# Fitting a minibinder to the loops of a DUF3347 protein

A methionine flanked by acidic residues marked the binding site on the target, a DUF3347 domain-containing protein from Sphingobacteriales. All structures here were computed, and each mutation's effect on binding was estimated from those models rather than measured.

Target sequence: MKRYFITAAVAAMFMAAACNQPASKSTEETTTTDTTAVAANATDPDKNNVSEVLASYIALKNDLVKSDAAASQKSATKLQQELIEVKGCSEAATLAGDIAATDKIADQRKAFLTLSKDVITLAKGIKTGKPSFVAFCPMANEGKGGYWLSEAKEIKNPYYGDDMLECGEVKEELK

Starting minibinder, 68 residues: DEEDRRYLLSMEEYEEKMREYGMGNALRRFQRVRRRAQGGDRRAQRLFERIERRLLRFLYEEYKRQNQ

Modelled complex:
Amino acid sequence: MKRYFITAAVAAMFMAAACNQPASKSTEETTTTDTTAVAANATDPDKNNVSEVLASYIALKNDLVKSDAAASQKSATKLQQELIEVKGCSEAATLAGDIAATDKIADQRKAFLTLSKDVITLAKGIKTGKPSFVAFCPMANEGKGGYWLSEAKEIKNPYYGDDMLECGEVKEELK
Amino acid sequence: DEEDRRYLLSMEEYEEKMREYGMGNALRRFQRVRRRAQGGDRRAQRLFERIERRLLRFLYEEYKRQNQ
């Protein structure tokens, strides 16, 4: 009598980079009250779509550095459109939509906290050939700290703008 | 106690705490803005006051957190 249980869970190690969740579509009823739509033909992250996302994210970051809520809405609208076409980025797409839907800079910055973590995760998974920098300000988010991704080592804080423009330090370079 | 603590905090003590808390860049900017404000730049004077309030609040909250 042979007793062979080989539970070799060979997890496919090839995870395409994703923001925060695999397969960005909600498949259940509780999420259908939603407004977050994932394009039916969303694709896996790759250099091209991640480069687009990063460029639009950086534009949004820079609008928040300038404390320009109207520009932030426009940049966030574009970013949302790009994120809904990338598998695994539904939370980020929802947050970009929340930023686009409000003219209040404080609400935009609140959503930007989590959006930034999602975009940093995406950027770590796909090398676009351009360096980027993970920055952190310990004052942000009521003293809990806040991250963002920047195109440069220079600190320009998106959570405070000019009030605390240079609050932060580069924590990591993504190559 | 609070008054004694404030009295003992020199500029050097502020600088060390700010670096310890990861606020070294913010401190350097605060010092630059202070110099411009002292030179009569009114926009810098208003900015200095906003930065100072935020830094003092941050240091107070960090002190509370680390001593409780």

That methionine, target M164, lay against I51, R54 and L55 of binder helix 3. Binder F58 and the loop residue M23 covered target P138 and M139, while binder R50 and R54 paired with target D163. From helix 2, R29 and R32 formed salt bridges with target D162 and E166 respectively, and N25 hydrogen-bonded to the backbone of target G168. Each round mutated the best binder so far, called the reference.

## Helices 2 and 3 along the acidic loop

Round 1 introduced G22->S + N25->Y + R29->F, and with these in the sequence, predicted affinity fell sharply. Loop residue G22 had only grazed the target, whereas N25 had bonded to target G168 and R29 to target D162. The variant could not be placed reliably. Two aromatic rings may have fitted poorly among these polar partners, but no mutation was tested alone.

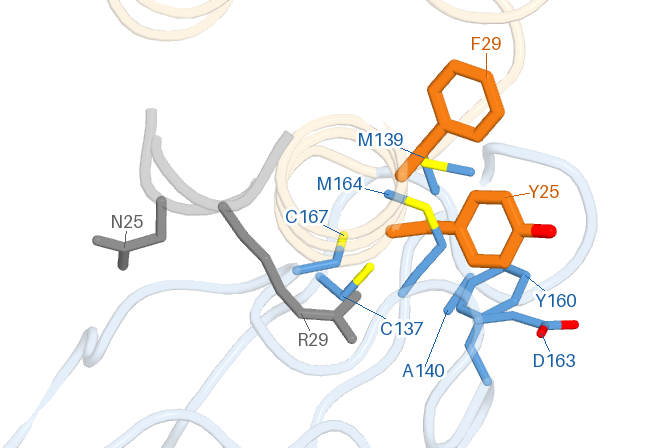
R29->F and N25->Y laid onto the earlier pose, with old side chains gray, new ones orange and target residues, including D163, M164 and C167, blue. Here and below, any dashes link polar atoms that lie close in one sampled model; a bond that most other predictions lack is treated as absent in the text.

In round 2, the binder with Y21->N + L55->R was expected to bind far less avidly than the reference. Y21 in helix 1 had brushed target P138, and L55 had rested on target M164. No dependable complex emerged, though pressing a charge against a nonpolar methionine was a plausible cost.

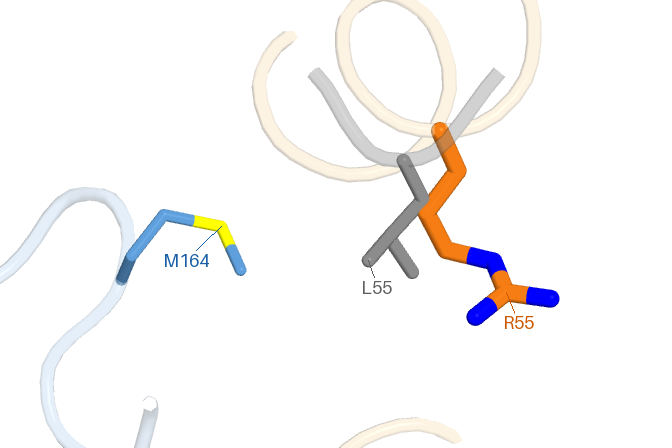
L55->R overlaid on the earlier pose beside target M164.

For R50->N + I51->L in round 3, the modelled interface rated far below the reference. R50 had paired with target D163, and I51 had touched target M164. A short, neutral asparagine could not preserve that salt bridge, but with the binding pose uncertain, its effect could not be separated from that of leucine's different branching.

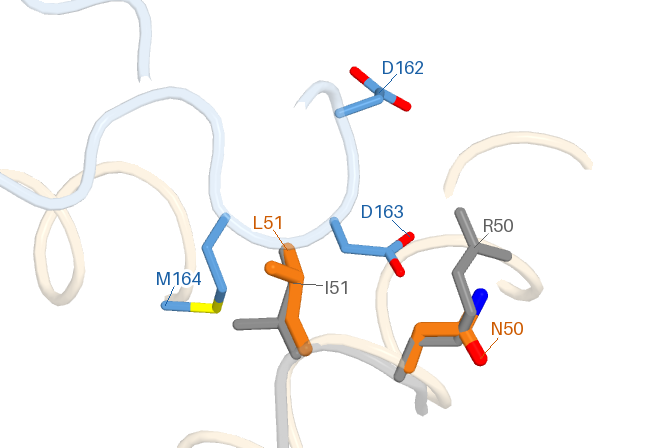
R50->N and I51->L on the earlier pose, near target D162, D163 and M164.

Once M23->K + R29->K + L55->Y entered in round 4, computed affinity was much lower. M23 had nestled against target P138, M139 and C167, R29 had engaged target D162, and L55 had met target M164. The prediction settled on no clear arrangement. Burying lysine in a nonpolar patch could have hurt, as could tyrosine's bulk.

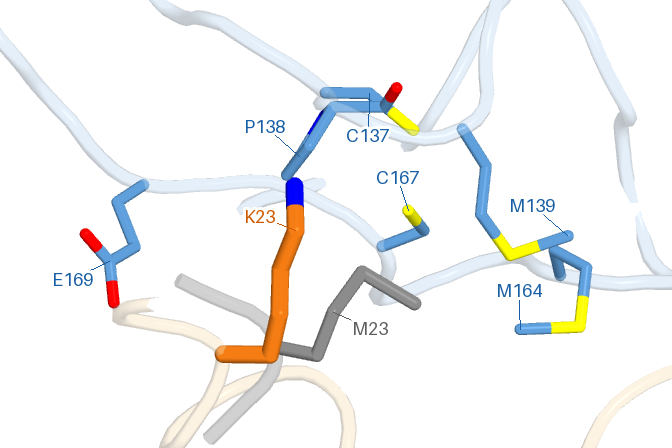
M23->K superimposed on the earlier pose among target P138, M139 and C167.

The round 5 binder, with R29->Y + L55->W + F58->L, was predicted to hold the target much more weakly. It removed the charge facing target D162, enlarged the side chain on target M164 and took the ring away from target P138 and M139. No trustworthy pose showed which mattered. The starting design remained the reference.

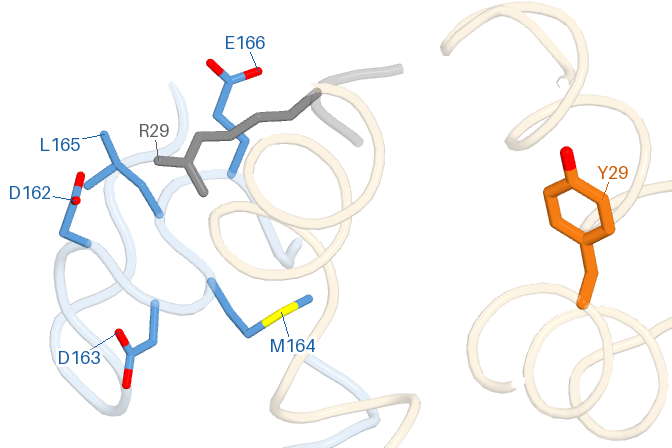
R29->Y on the earlier pose, alongside target D162, L165 and E166.

With I51->M + R54->K + E62->M in round 6, the predicted interface was better, and all three helix 3 mutations were carried forward. M51 still lay on target M164. K54 kept arginine's salt bridge to target D163 and its packing on M139 and Y160, though not on M164 in this model. M62 grazed target G143, where glutamate had made no lasting contact, and binder R65 gained a hydrogen bond to that glycine's backbone. Flexible methionine packing or one less negative charge near an acidic site might have helped, but the credit belonged to the set.

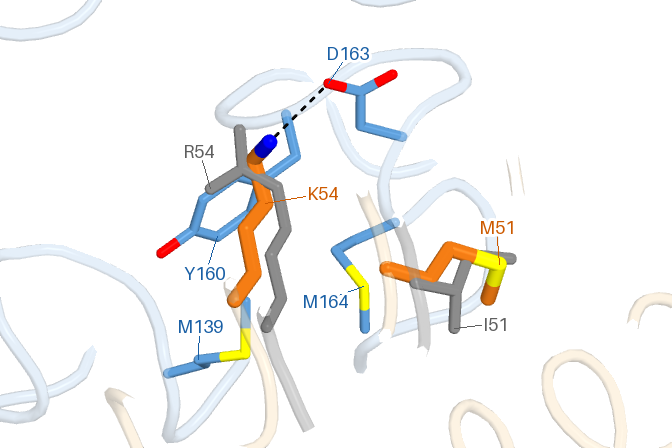
R54->K and I51->M with target M139, Y160, D163 and M164.

## Helix 2 and positions outside the contact surface

After L8->R + N25->H + E52->K in round 7, expected affinity dropped far below that of the new reference. Of the original residues, only N25 had consistently met the target, lying against E166 and bonding to G168. Histidine's ring may have disturbed that fit, although the variant had no reliable pose and the two added positive charges could also have contributed.

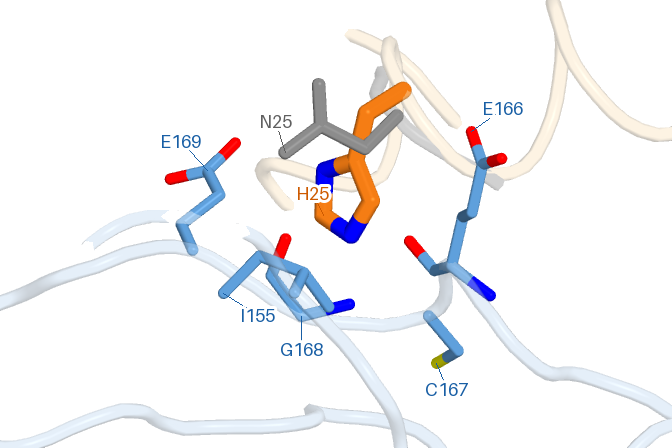
N25->H laid onto the earlier pose near target E166, G168 and E169.

In round 8, the binder with D4->W + S10->T was predicted to bind more avidly, and it became the reference. Neither loop position made a steady target contact before or after. Binder L55 gained packing against target M139, but the contacts did not explain how these mutations produced the improvement.

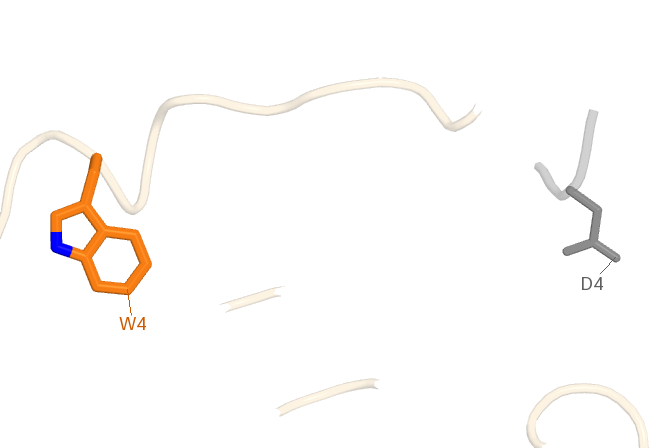
D4->W with the old binder laid onto the new pose and no target residue close enough to draw.

The computed interface for E2->D + R29->A + Q38->L in round 9 rated about level with the reference, which was retained. Binder positions 2 and 38 stayed off the target. Alanine gave up arginine's bonds to target D162 and its packing on L165, keeping only E166. Binder N25 lost its packing on target E166, but it and binder G24 gained hydrogen bonds to target E169, perhaps in compensation. R29 was thus dispensable here, a warning against blaming the earlier setbacks on its loss alone.

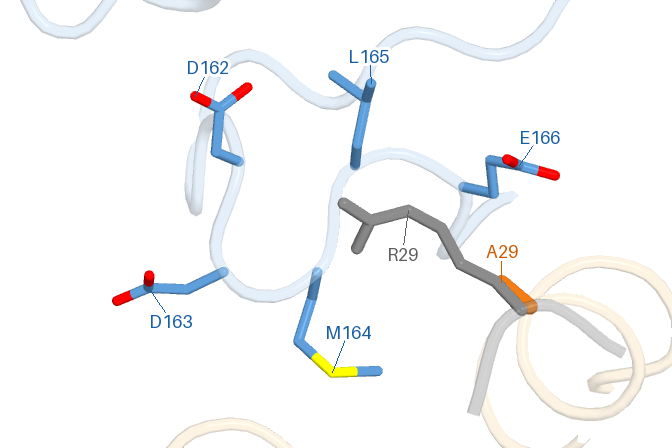
R29->A facing target D162, L165 and E166.

Once R36->K was in place in round 10, predicted affinity was essentially unchanged, and the mutation was not kept. This helix 2 position retained its positive charge, and neither side chain engaged the target.

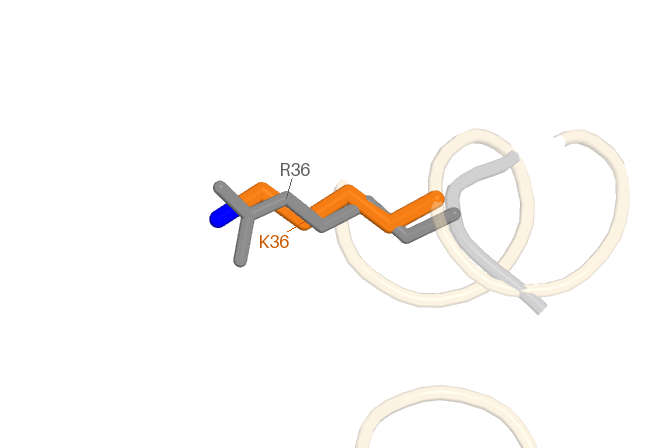
R36->K, with no target residue near enough to show.

## Helix 3 and the hydrophobic patch

The round 11 binder, with E52->Q, was expected to bind more tightly and became the reference. Neither residue at this helix 3 position held a target contact, yet binder G24 and N25 gained backbone hydrogen bonds to target E169, and the N25 side chain bonded to it too. Removing a charge may have subtly shifted the helices, though the contacts revealed no direct link.

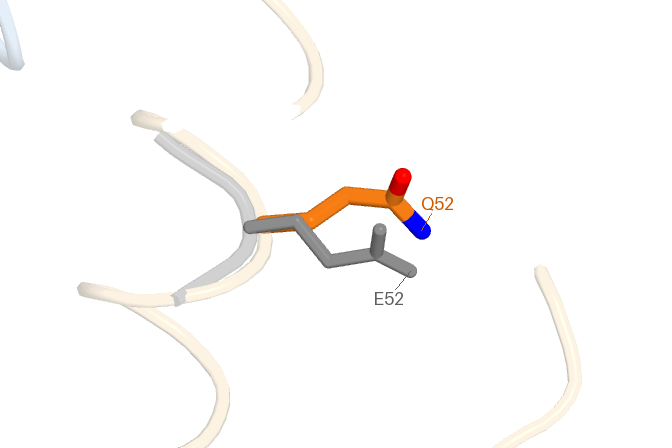
E52->Q, with no target residue within drawing range.

For L47->K + F58->W + M62->S in round 12, the predicted interface was far worse than the reference. K47 formed a salt bridge with target D162, which leucine had only skimmed. W58 still covered target P138 and M139, but positions 58 and 62 both lost target G143. Elsewhere, binder M23 gained packing on target C167 and binder R29 paired with target E166, while the bonds to target E169 vanished. The new contacts apparently could not repay those losses.

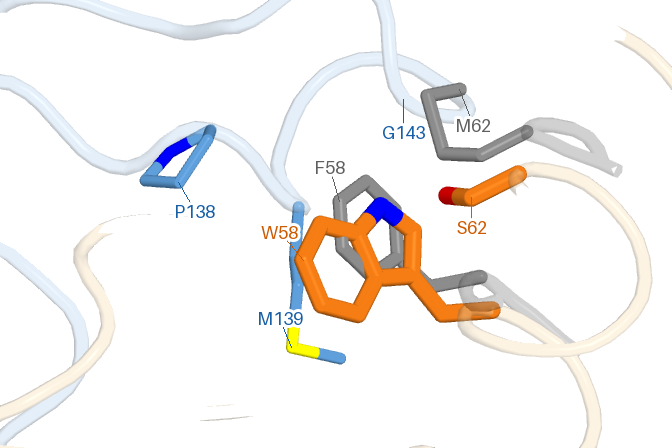
F58->W and M62->S beside target P138, M139 and G143.

With F58->N alone in round 13, computed affinity fell steeply. Phenylalanine had spread across target P138, M139 and G143, and its replacement left no convincing pose. A small polar amide probably could not substitute for a broad nonpolar ring against proline and methionine.

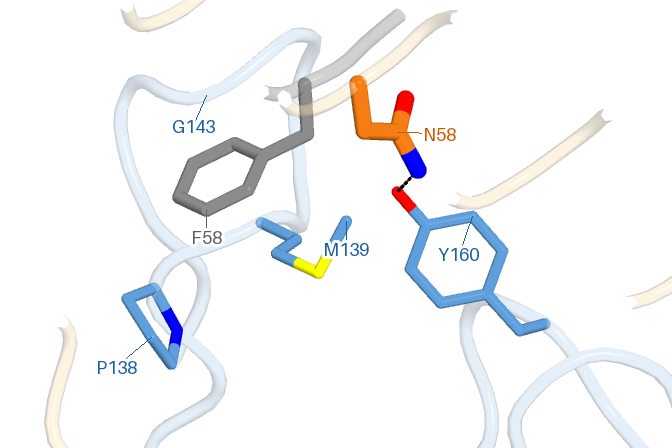
F58->N with target P138, M139, G143 and Y160.

## The start of helix 2 and the target strand

In round 14, the binder with N25->R + R29->H + L55->Q was predicted to bind far less avidly than the reference. R25 kept target E166 and G168, reached I155 and exchanged the hydrogen bonds to E169 for a salt bridge. H29 retained only target E166, and Q55 lost target M139. Although binder M23 gained target C167, binder G24 let go of target E169 and binder K54 of target M164. Thinner packing on the methionines and the lost backbone bonds were both plausible causes.

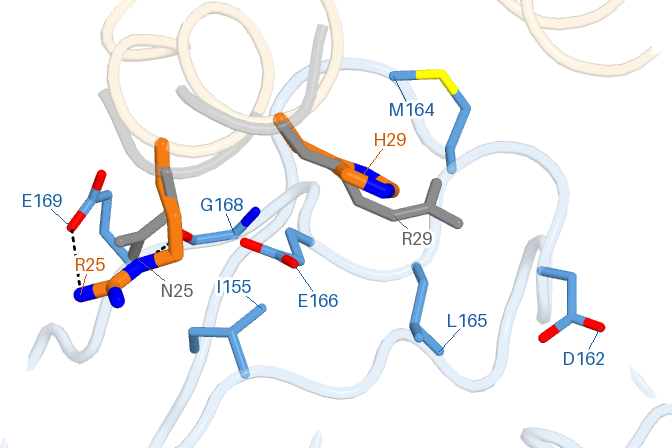
N25->R and R29->H near target I155, D162, E166 and E169.

The modelled interface for N25->E in round 15 rated far below the reference. Asparagine had rested on target E166 and hydrogen-bonded to G168 and E169, whereas the variant could not be positioned with confidence. Glutamate's negatively charged side chain could not donate a hydrogen bond and was probably repelled by the two target glutamates.

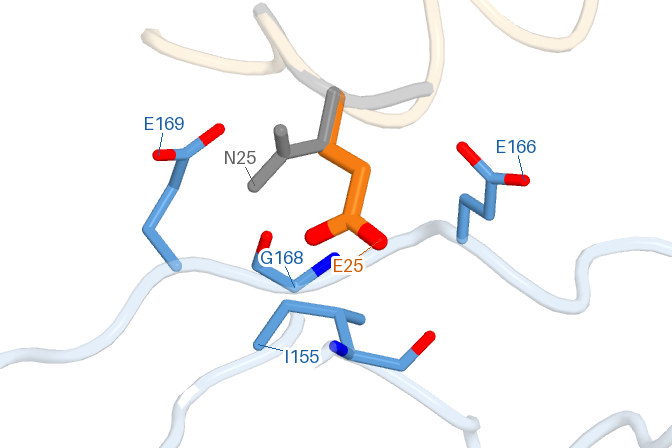
N25->E overlaid on the earlier pose among target I155, E166, G168 and E169.

## The whole interface

The best design came from round 11 and carried D4->W + S10->T + I51->M + E52->Q + R54->K + E62->M. Its interface was modelled with confidence, and its predicted binding was far better than that of the start.

Final sequence: DEEWRRYLLTMEEYEEKMREYGMGNALRRFQRVRRRAQGGDRRAQRLFERMQRKLLRFLYEMYKRQNQ

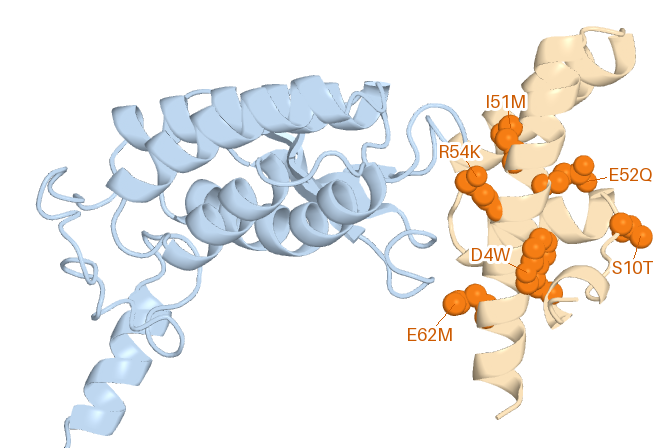
The final complex, with the target pale blue, the binder pale orange and side chains that differ from the start as orange spheres.

The predictions favored nonpolar cover for target P138, M139 and M164, supplied by binder M23, M51, L55 and F58. Around it, they favored a small neutral amide at binder position 25 to meet target G168 and E169, with the backbone of G24 and N25 also bonding to E169. Single mutations supported F58 and N25 most directly. Positive side chains at binder positions 32, 50 and 54 complemented target E166 and D163, while binder M62 and R65 reached the target loop around G143. Binder R29 could give way to alanine in one combination, and some gains came from positions outside the interface.

The models argued against an acid at binder position 25 or a small polar residue at 58. Less certainly, because these mutations came in groups, they disfavored charged, polar or bulky aromatic replacements for L55, lysine at 23, larger side chains at 25, leucine or tryptophan at 58, and losing the charge at 50. An added salt bridge was no guarantee of better predicted binding when existing packing and backbone hydrogen bonds were lost.